Engineer: The surface our nanobody covers is a mostly helical patch, with adjoining loops and a little strand, on a RelE/ParE family toxin from a type II toxin-antitoxin system.

The target sequence is MSTDDTAVAIFHSEAEREIGRLDATDSNDALTAIINCLSHPVPESVIEKGYENCKELQQLRQGDLRLYVTLVTDIPDYTVLWVFAVKKHRYRNLQKFDARACGKVRALREISSDEIEGYLQRNEALTLEKLRQTREKL

The starting nanobody is QVQLQESGGGLVQAGGSLRLSCAASGSLTDFFLLGWYRQAPGKQRELVAVIVSSFTFYADSVKGRFTISRDNAKNTVYLQMDSLRPEDTAVYYCNAISSDPDGEEYWGQGTQVTVSS

Modelled complex:
């Protein structure tokens, strides 16, 4: 992992909808989990390991929240955290994040630097600085 | 420099509706954050609603009653306020933060909303 990388978060549409429904405390927790991961010197160390049959489907925890993510560090100049879903602990349907979900996660990991730059230009990805600014405004 | 100009405030009875507009002097696509804040007399300015990327965030007190939206062709941000309550009385400010690395923040001058019981 390169410390020169630009760290960004990109949200899948399901996670976007889920975050928009959170109250202020949960929204802060979600952003904090993402910021803590992307600002960490070794972001991999704060990610809980994936499932045995899908190592790419990973998790972050903060407060009552569980964020379903995949961290991509092998792209030139970028470290990307994909956020797929945000759930509270009381949801128990993790089995529905099954083999079909794993295929979608693997496809998202194929993102290129050009695609990341496109997300940034359209304001569809958030850099670490923008994540911090967003949390401060909430 | 970018200028933000609010309009649409006024006096309305409880249960009524208002639509606030915020016209920007430049393109809305230059901002990663667009939003509305409000300040009642003697209180701190507080979040009402904000668009960040493709997210919308609402203060808990306005969820289900207020809707933020944008029209990029008109360079205008809107706040639709329904089911208004006397506690919604405040000066409402438009806010934007530039996508540029400097992250410059802009505020409008505010528009008064007064909700009578």
């Amino acid at each position: 992992m390169s410390t020169d990388d630009t760290a960004v978060a990109i949200f899948h549409s399901e996670a976007e909808r889920e975050i928009g429904r959170l109250d202020a405390t949960d929204s802060n927790d979600a952003l904090t989990a993402i910021i803590n991961c992307l600002s960490h010197p070794v972001p991999e160390s704060v990610i809980e390991k994936g499932y045995e049959n899908c190592k790419e489907l990973q998790q972050l925890r903060q407060g009552d929240l569980r964020l379903y993510v995949t961290l991509v560090t092998d792209i030139p100049d970028y470290t990307v955290l994909w956020v797929f879903a945000v759930k509270k602990h009381r949801y128990r349907n993790l089995q529905k994040f099954d083999a079909r979900a794993c295929g979608k996660v693997r496809a998202l990991r194929e993102i290129s630097s050009d695609e990341i730059e496109g997300y940034l230009q359209r304001n569809e990805a958030l850099t670490l600085e923008k994540l911090r600014q967003t949390r401060e405004k909430l | 420099q970018v200028q933000l100009q609010e309009s649409g405030g006024g006096l309305v009875q409880a249960g009524g509706s208002l639509r606030l507009s915020c016209a920007a002097s430049g393109s809305l696509t230059d901002f990663f954050l667009l939003g509305w804040y409000r300040q009642a007399p003697g209180k701190q300015r507080e979040l009402v609603a904000v668009i960040v990327s493709s997210f919308t965030f609402y203060a808990d007190s306005v969820k289900g009653r207020f809707t933020i939206s944008r029209d990029n062709a008109k360079n205008t941000v809107y706040l639709q306020m329904d089911s208004l309550r006397p506690e919604d009385t405040a000066v409402y400010y438009c806010n934007a933060i530039s996508s540029d690395p400097d992250g410059e923040e802009y505020w409008g001058q505010g528009t008064q909303v007064t909700v009578s019981s």

Analyst: Numbering runs sequentially along each chain, without an antibody scheme. All structures and outcomes here are model predictions, untested by experiment. Initially, the binder's CDR1 reaches target N123, its CDR2 spans target F11, E16, I19 and L138, and framework and CDR3 residues surround target K137. Each mutant is built on the incumbent, the best design so far, and compared with it.

Engineer: Is binding better after S53R in CDR2, or not?

Analyst: Not better; it is predicted to be about unchanged. Serine hydrogen-bonds to the backbone of target N123 and rests against L126. Arginine instead forms a salt bridge with target E16, touches N123 and E124, and bonds to the E124 backbone. The gains and losses may cancel, and serine stays.

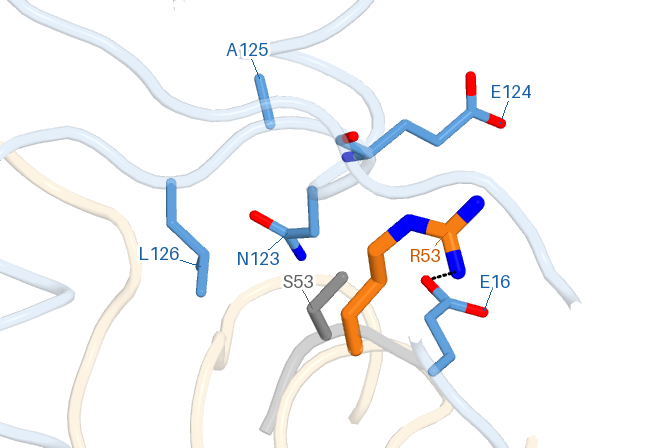
S53R near target E16 and N123 to L126, with the old side chain gray, the new one orange and target residues blue. Throughout, dashed lines are the polar contacts of just the one model drawn; the text goes by what most predictions agree on, which may be fewer bonds.

Engineer: For S53G, which way does binding move?

Analyst: Upward: predicted binding improves, and this becomes the incumbent. Glycine gives up serine's contacts and only grazes target N123, so contacts don't explain the gain. Perhaps its backbone freedom lets CDR2 settle more comfortably.

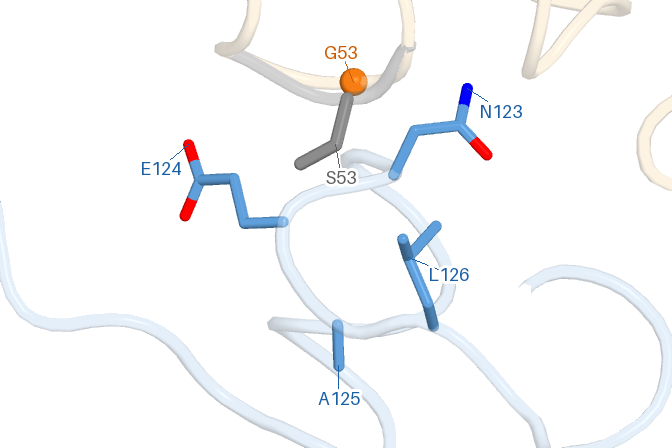
S53G beside target N123, E124, A125 and L126.

Engineer: Characterise the binding outcome of F55L with T56I, both in CDR2.

Analyst: Greatly improved binding is predicted, and both carry forward. Leucine covers target F11, E16 and I19, as phenylalanine does, while position 56 only brushes target G20 either way. Elsewhere, binder S54, F57 and D60 gain packing against target E16, T134 and A24, respectively. The loop may seat more snugly, though neither mutation can be credited alone.

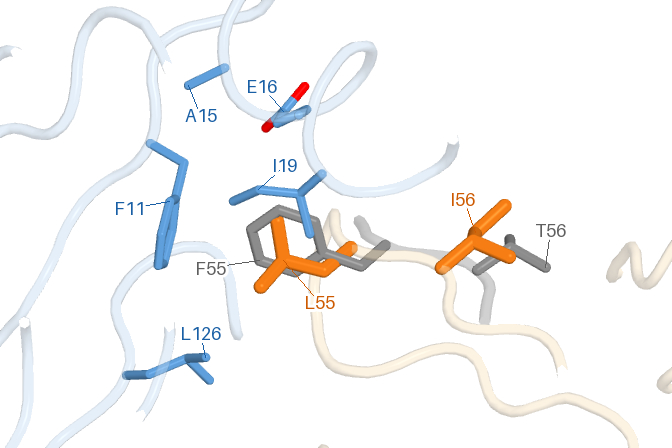
F55L and T56I with target F11, A15, E16, I19 and L126.

Engineer: Is F31Y with F57Y better, worse or the same as the incumbent?

Analyst: Far worse in the prediction, with no reliable placement on the target. In the incumbent, CDR1's F31 bonds through its backbone to target N123, and CDR2's F57 lies against target I19, S27, T134 and L138. An added hydroxyl might suit that largely nonpolar site poorly, but either mutation could be responsible.

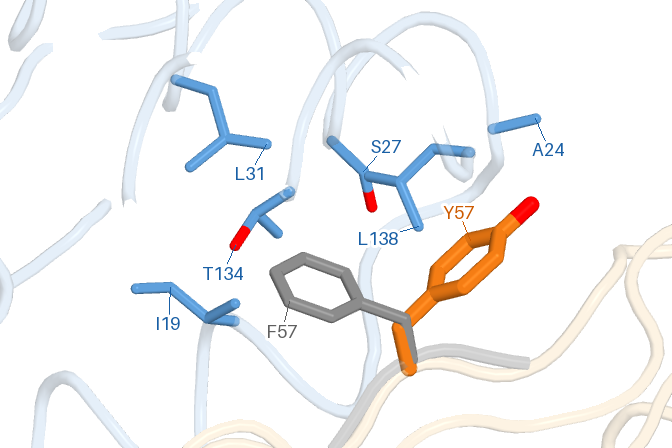
F57Y laid onto the incumbent's pose, among target I19, A24, S27, L31, T134 and L138.

Engineer: Does F32L with V52Y improve binding, or not?

Analyst: It doesn't. Predicted binding is much worse, and the binding orientation is uncertain. The incumbent's F32, in CDR1, covers target N123, K130 and Q133, while V52, in CDR2, nestles against target L126 and T134. Leucine may cover too little, or tyrosine may crowd the site.

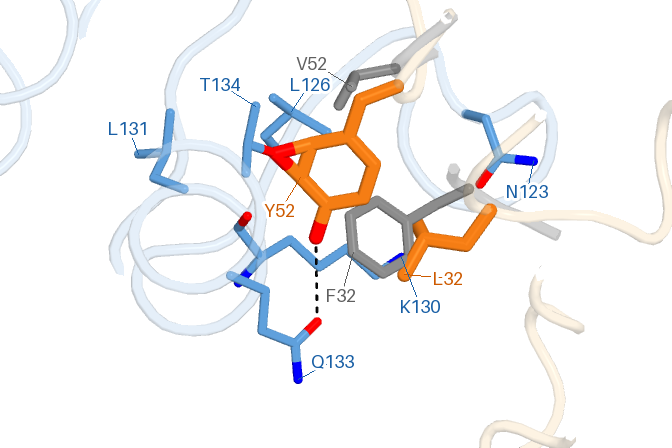
V52Y and F32L near target N123, L126, K130, Q133 and T134.

Engineer: What direction does binding take with S54R in CDR2 and E105D in CDR3?

Analyst: No clear change is predicted, although the binder sits differently. Arginine replaces serine's hydrogen bond to target E16 with a salt bridge and adds a backbone bond to target S13. Position 105 swaps its salt bridge with target K137 for one with target R100. The rearranged charge pairs bring no apparent advantage, so the incumbent stands.

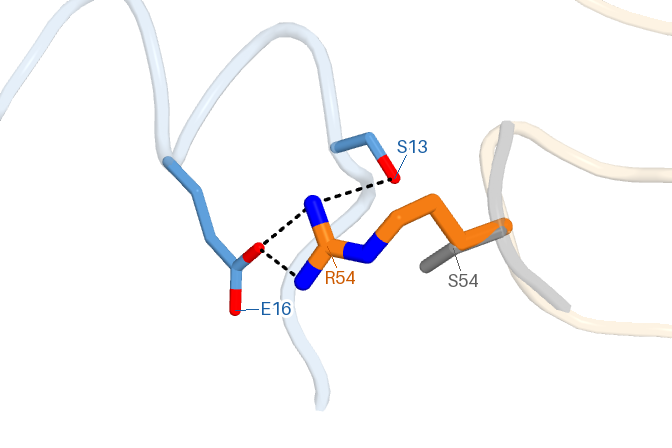
S54R with target S13 and E16, the old binder laid onto the new pose.

Engineer: How would you describe the outcome of F31V with Y58Q?

Analyst: Essentially unchanged binding is expected, and neither is kept. Valine preserves the backbone bond to target N123, which needs no particular side chain. CDR2's position 58 has no lasting target contact either way. Binder K63 gains a bond to the backbone of target R21, while binder T29 loses its bond to N123 and D60 its packing on A24.

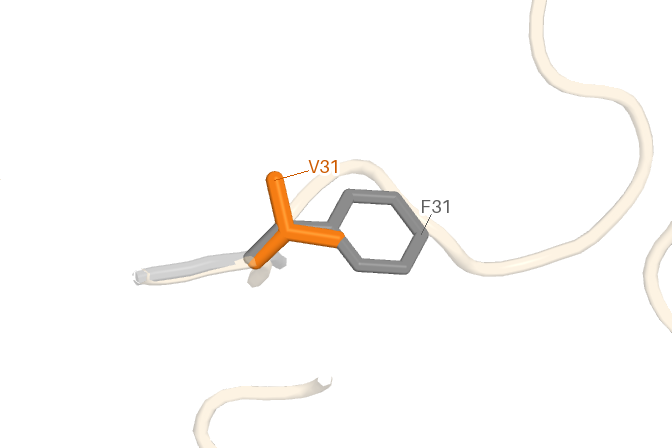
F31V, with no target residue close enough to draw.

Engineer: Is S54V with F57M better, worse or the same?

Analyst: Worse, by prediction. Valine touches target E16 and E124 but lacks serine's hydroxyl for bonding to E16. Methionine keeps target I19 and L138 but loses the ring's contacts with S27 and T134. Either loss could explain the decline.

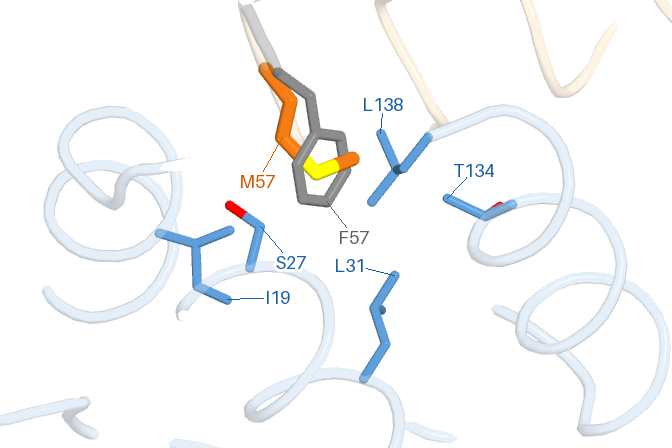
F57M among target I19, S27, L31, T134 and L138.

Engineer: Is binding better after L55I, or not?

Analyst: No, it is modelled as worse. The binder shifts, and isoleucine meets target Y119 in place of leucine's partners F11, E16 and I19. The two side chains are equal in size and both nonpolar, so branching nearer the backbone probably spoils the fit.

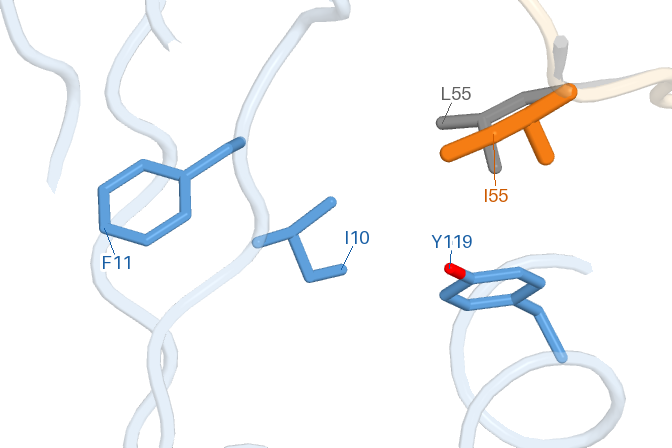
L55I with target I10, F11 and Y119, the old binder laid onto the new pose.

Engineer: Which way does F57K move binding?

Analyst: Sharply downward in the prediction. Lysine touches target G20 and L138 and hydrogen-bonds to S27 and the L22 backbone, but abandons I19 and T134. Binder S54 also loses target E16, and binder L55 loses target F11. Those new bonds, plus one from binder G103's backbone to target Q133, apparently cannot replace the ring's nonpolar packing.

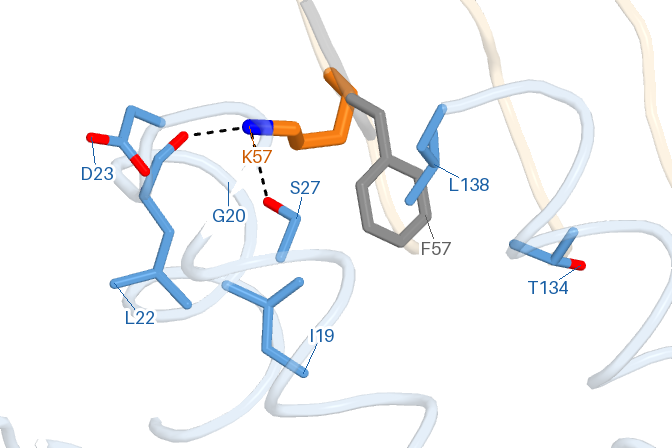
F57K among target I19, G20, L22, D23, S27, T134 and L138.

Engineer: Characterise the outcome of L33T with Y58F.

Analyst: Severely impaired binding is predicted. CDR1's leucine rests against target K137, which threonine scarcely reaches, and F58 merely skims target G20. Binder Y37 now bonds to K137 without its former backbone link, and binder F32 loses target N123 and Q133. Lysine's hydrocarbon stem may need leucine's cover, though the pair leaves the cause unsettled.

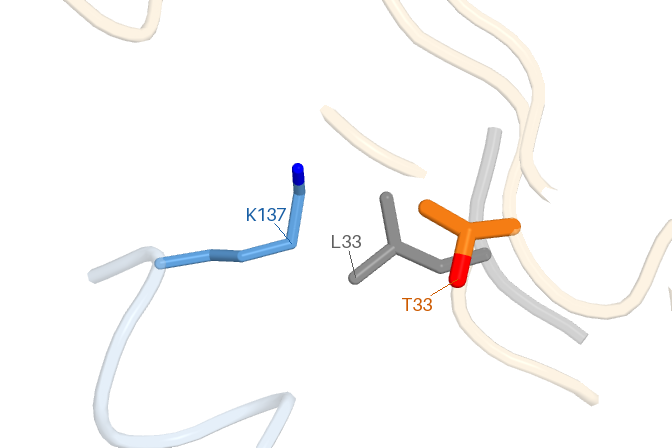
L33T beside target K137.

Engineer: How does F31I compare with the incumbent: better, worse or the same?

Analyst: It is computed to bind worse. The backbone bond to target N123 survives, and the contacts offer no explanation, particularly as the mutant carrying the similar valine holds level.

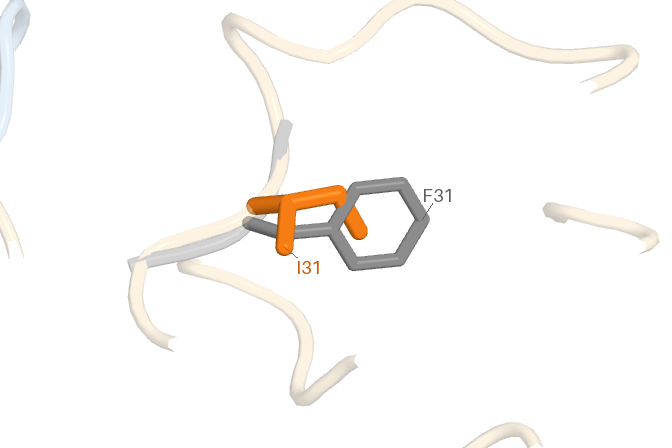
F31I, with no target residue near enough to show.

Engineer: Does V52Y with G53I make binding better, or not?

Analyst: Not better: it is predicted to be far worse, with no dependable pose. Valine fits against target L126 and T134, and glycine lies just beside N123, so added bulk could crowd this stretch. Both mutants containing V52Y fare badly, which casts suspicion on it without isolating it.

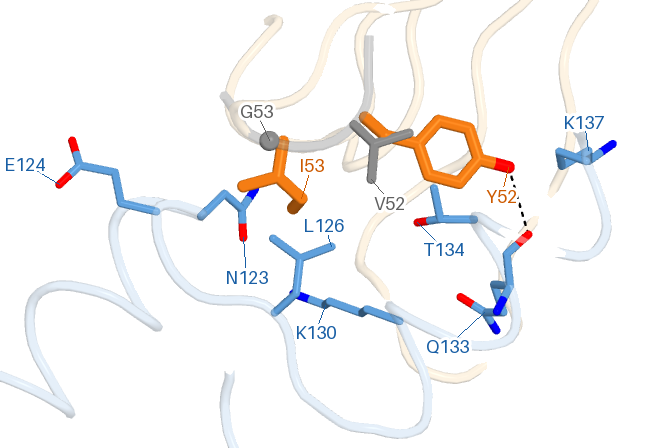
V52Y and G53I near target N123, E124, L126, K130, Q133, T134 and K137.

Engineer: For S99N in CDR3, what is the direction of any change?

Analyst: Predicted binding stays about level, so serine remains. Serine hydrogen-bonds to target N123 and, through its backbone, to K130, whereas asparagine only grazes both. Binder F32 also slips off N123. These contacts seem to contribute little overall.

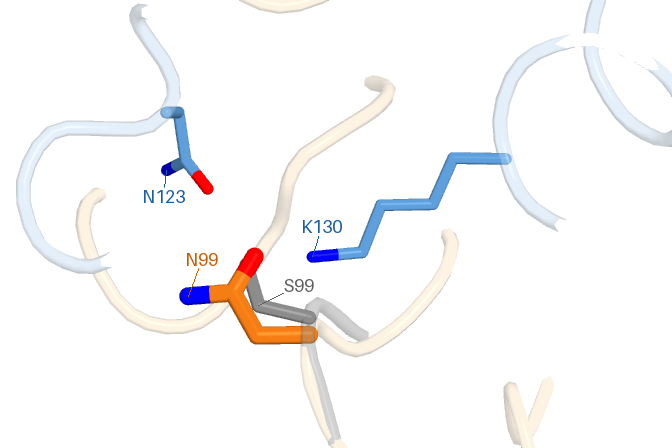
S99N beside target N123 and K130.

Engineer: What is the binding outcome of V52I with Y58P?

Analyst: Impaired binding is expected. Isoleucine keeps valine's contacts with target L126 and T134, proline hardly touches target G20, and binder Y37 gains a hydrogen bond to target K137. The contacts don't account for the decline; extra bulk or proline's backbone constraint might.

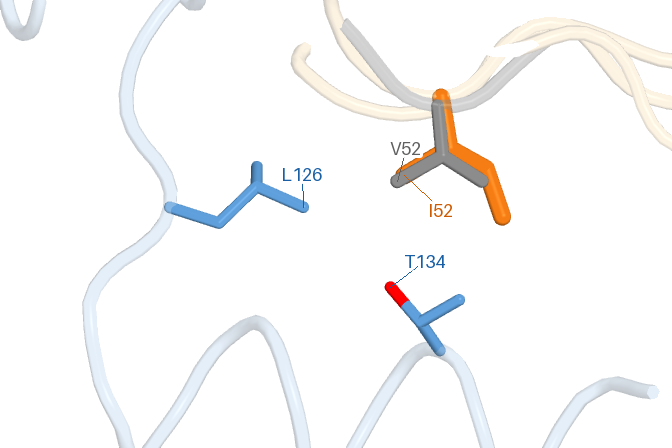
V52I against target L126 and T134.

Engineer: Which design is best overall?

Analyst: The one carrying S53G, F55L and T56I, with a confidently modelled interface and far better predicted binding than the start.

Its sequence is QVQLQESGGGLVQAGGSLRLSCAASGSLTDFFLLGWYRQAPGKQRELVAVIVGSLIFYADSVKGRFTISRDNAKNTVYLQMDSLRPEDTAVYYCNAISSDPDGEEYWGQGTQVTVSS

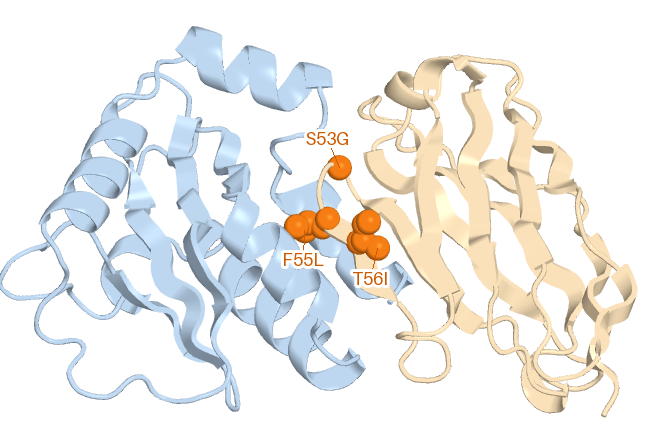
The final complex, target pale blue and binder pale orange, with side chains that differ from the start as orange spheres.

Engineer: What does this target want from a binder?

Analyst: The predictions favor a closely fitted, largely nonpolar CDR2. That means phenylalanine at 57 against target I19, T134 and L138, leucine at 55 against target F11, E16 and I19, and glycine at 53. Isoleucine at 56 is supported only alongside L55. On evidence from paired mutations, they also favor compact valine at 52, a hydrogen-bond donor at 54 for target E16, and F32 and L33 in CDR1. The best model surrounds target K137 with packing from binder L33, Y37 and I97, hydrogen bonds from Y37 and N95, and a salt bridge from E105.

They disfavor lysine at 57, isoleucine at 55 or 31, and probably tyrosine at 52. New salt bridges to target E16 bring no predicted gain, so preserving the fit looks more useful here than adding charge.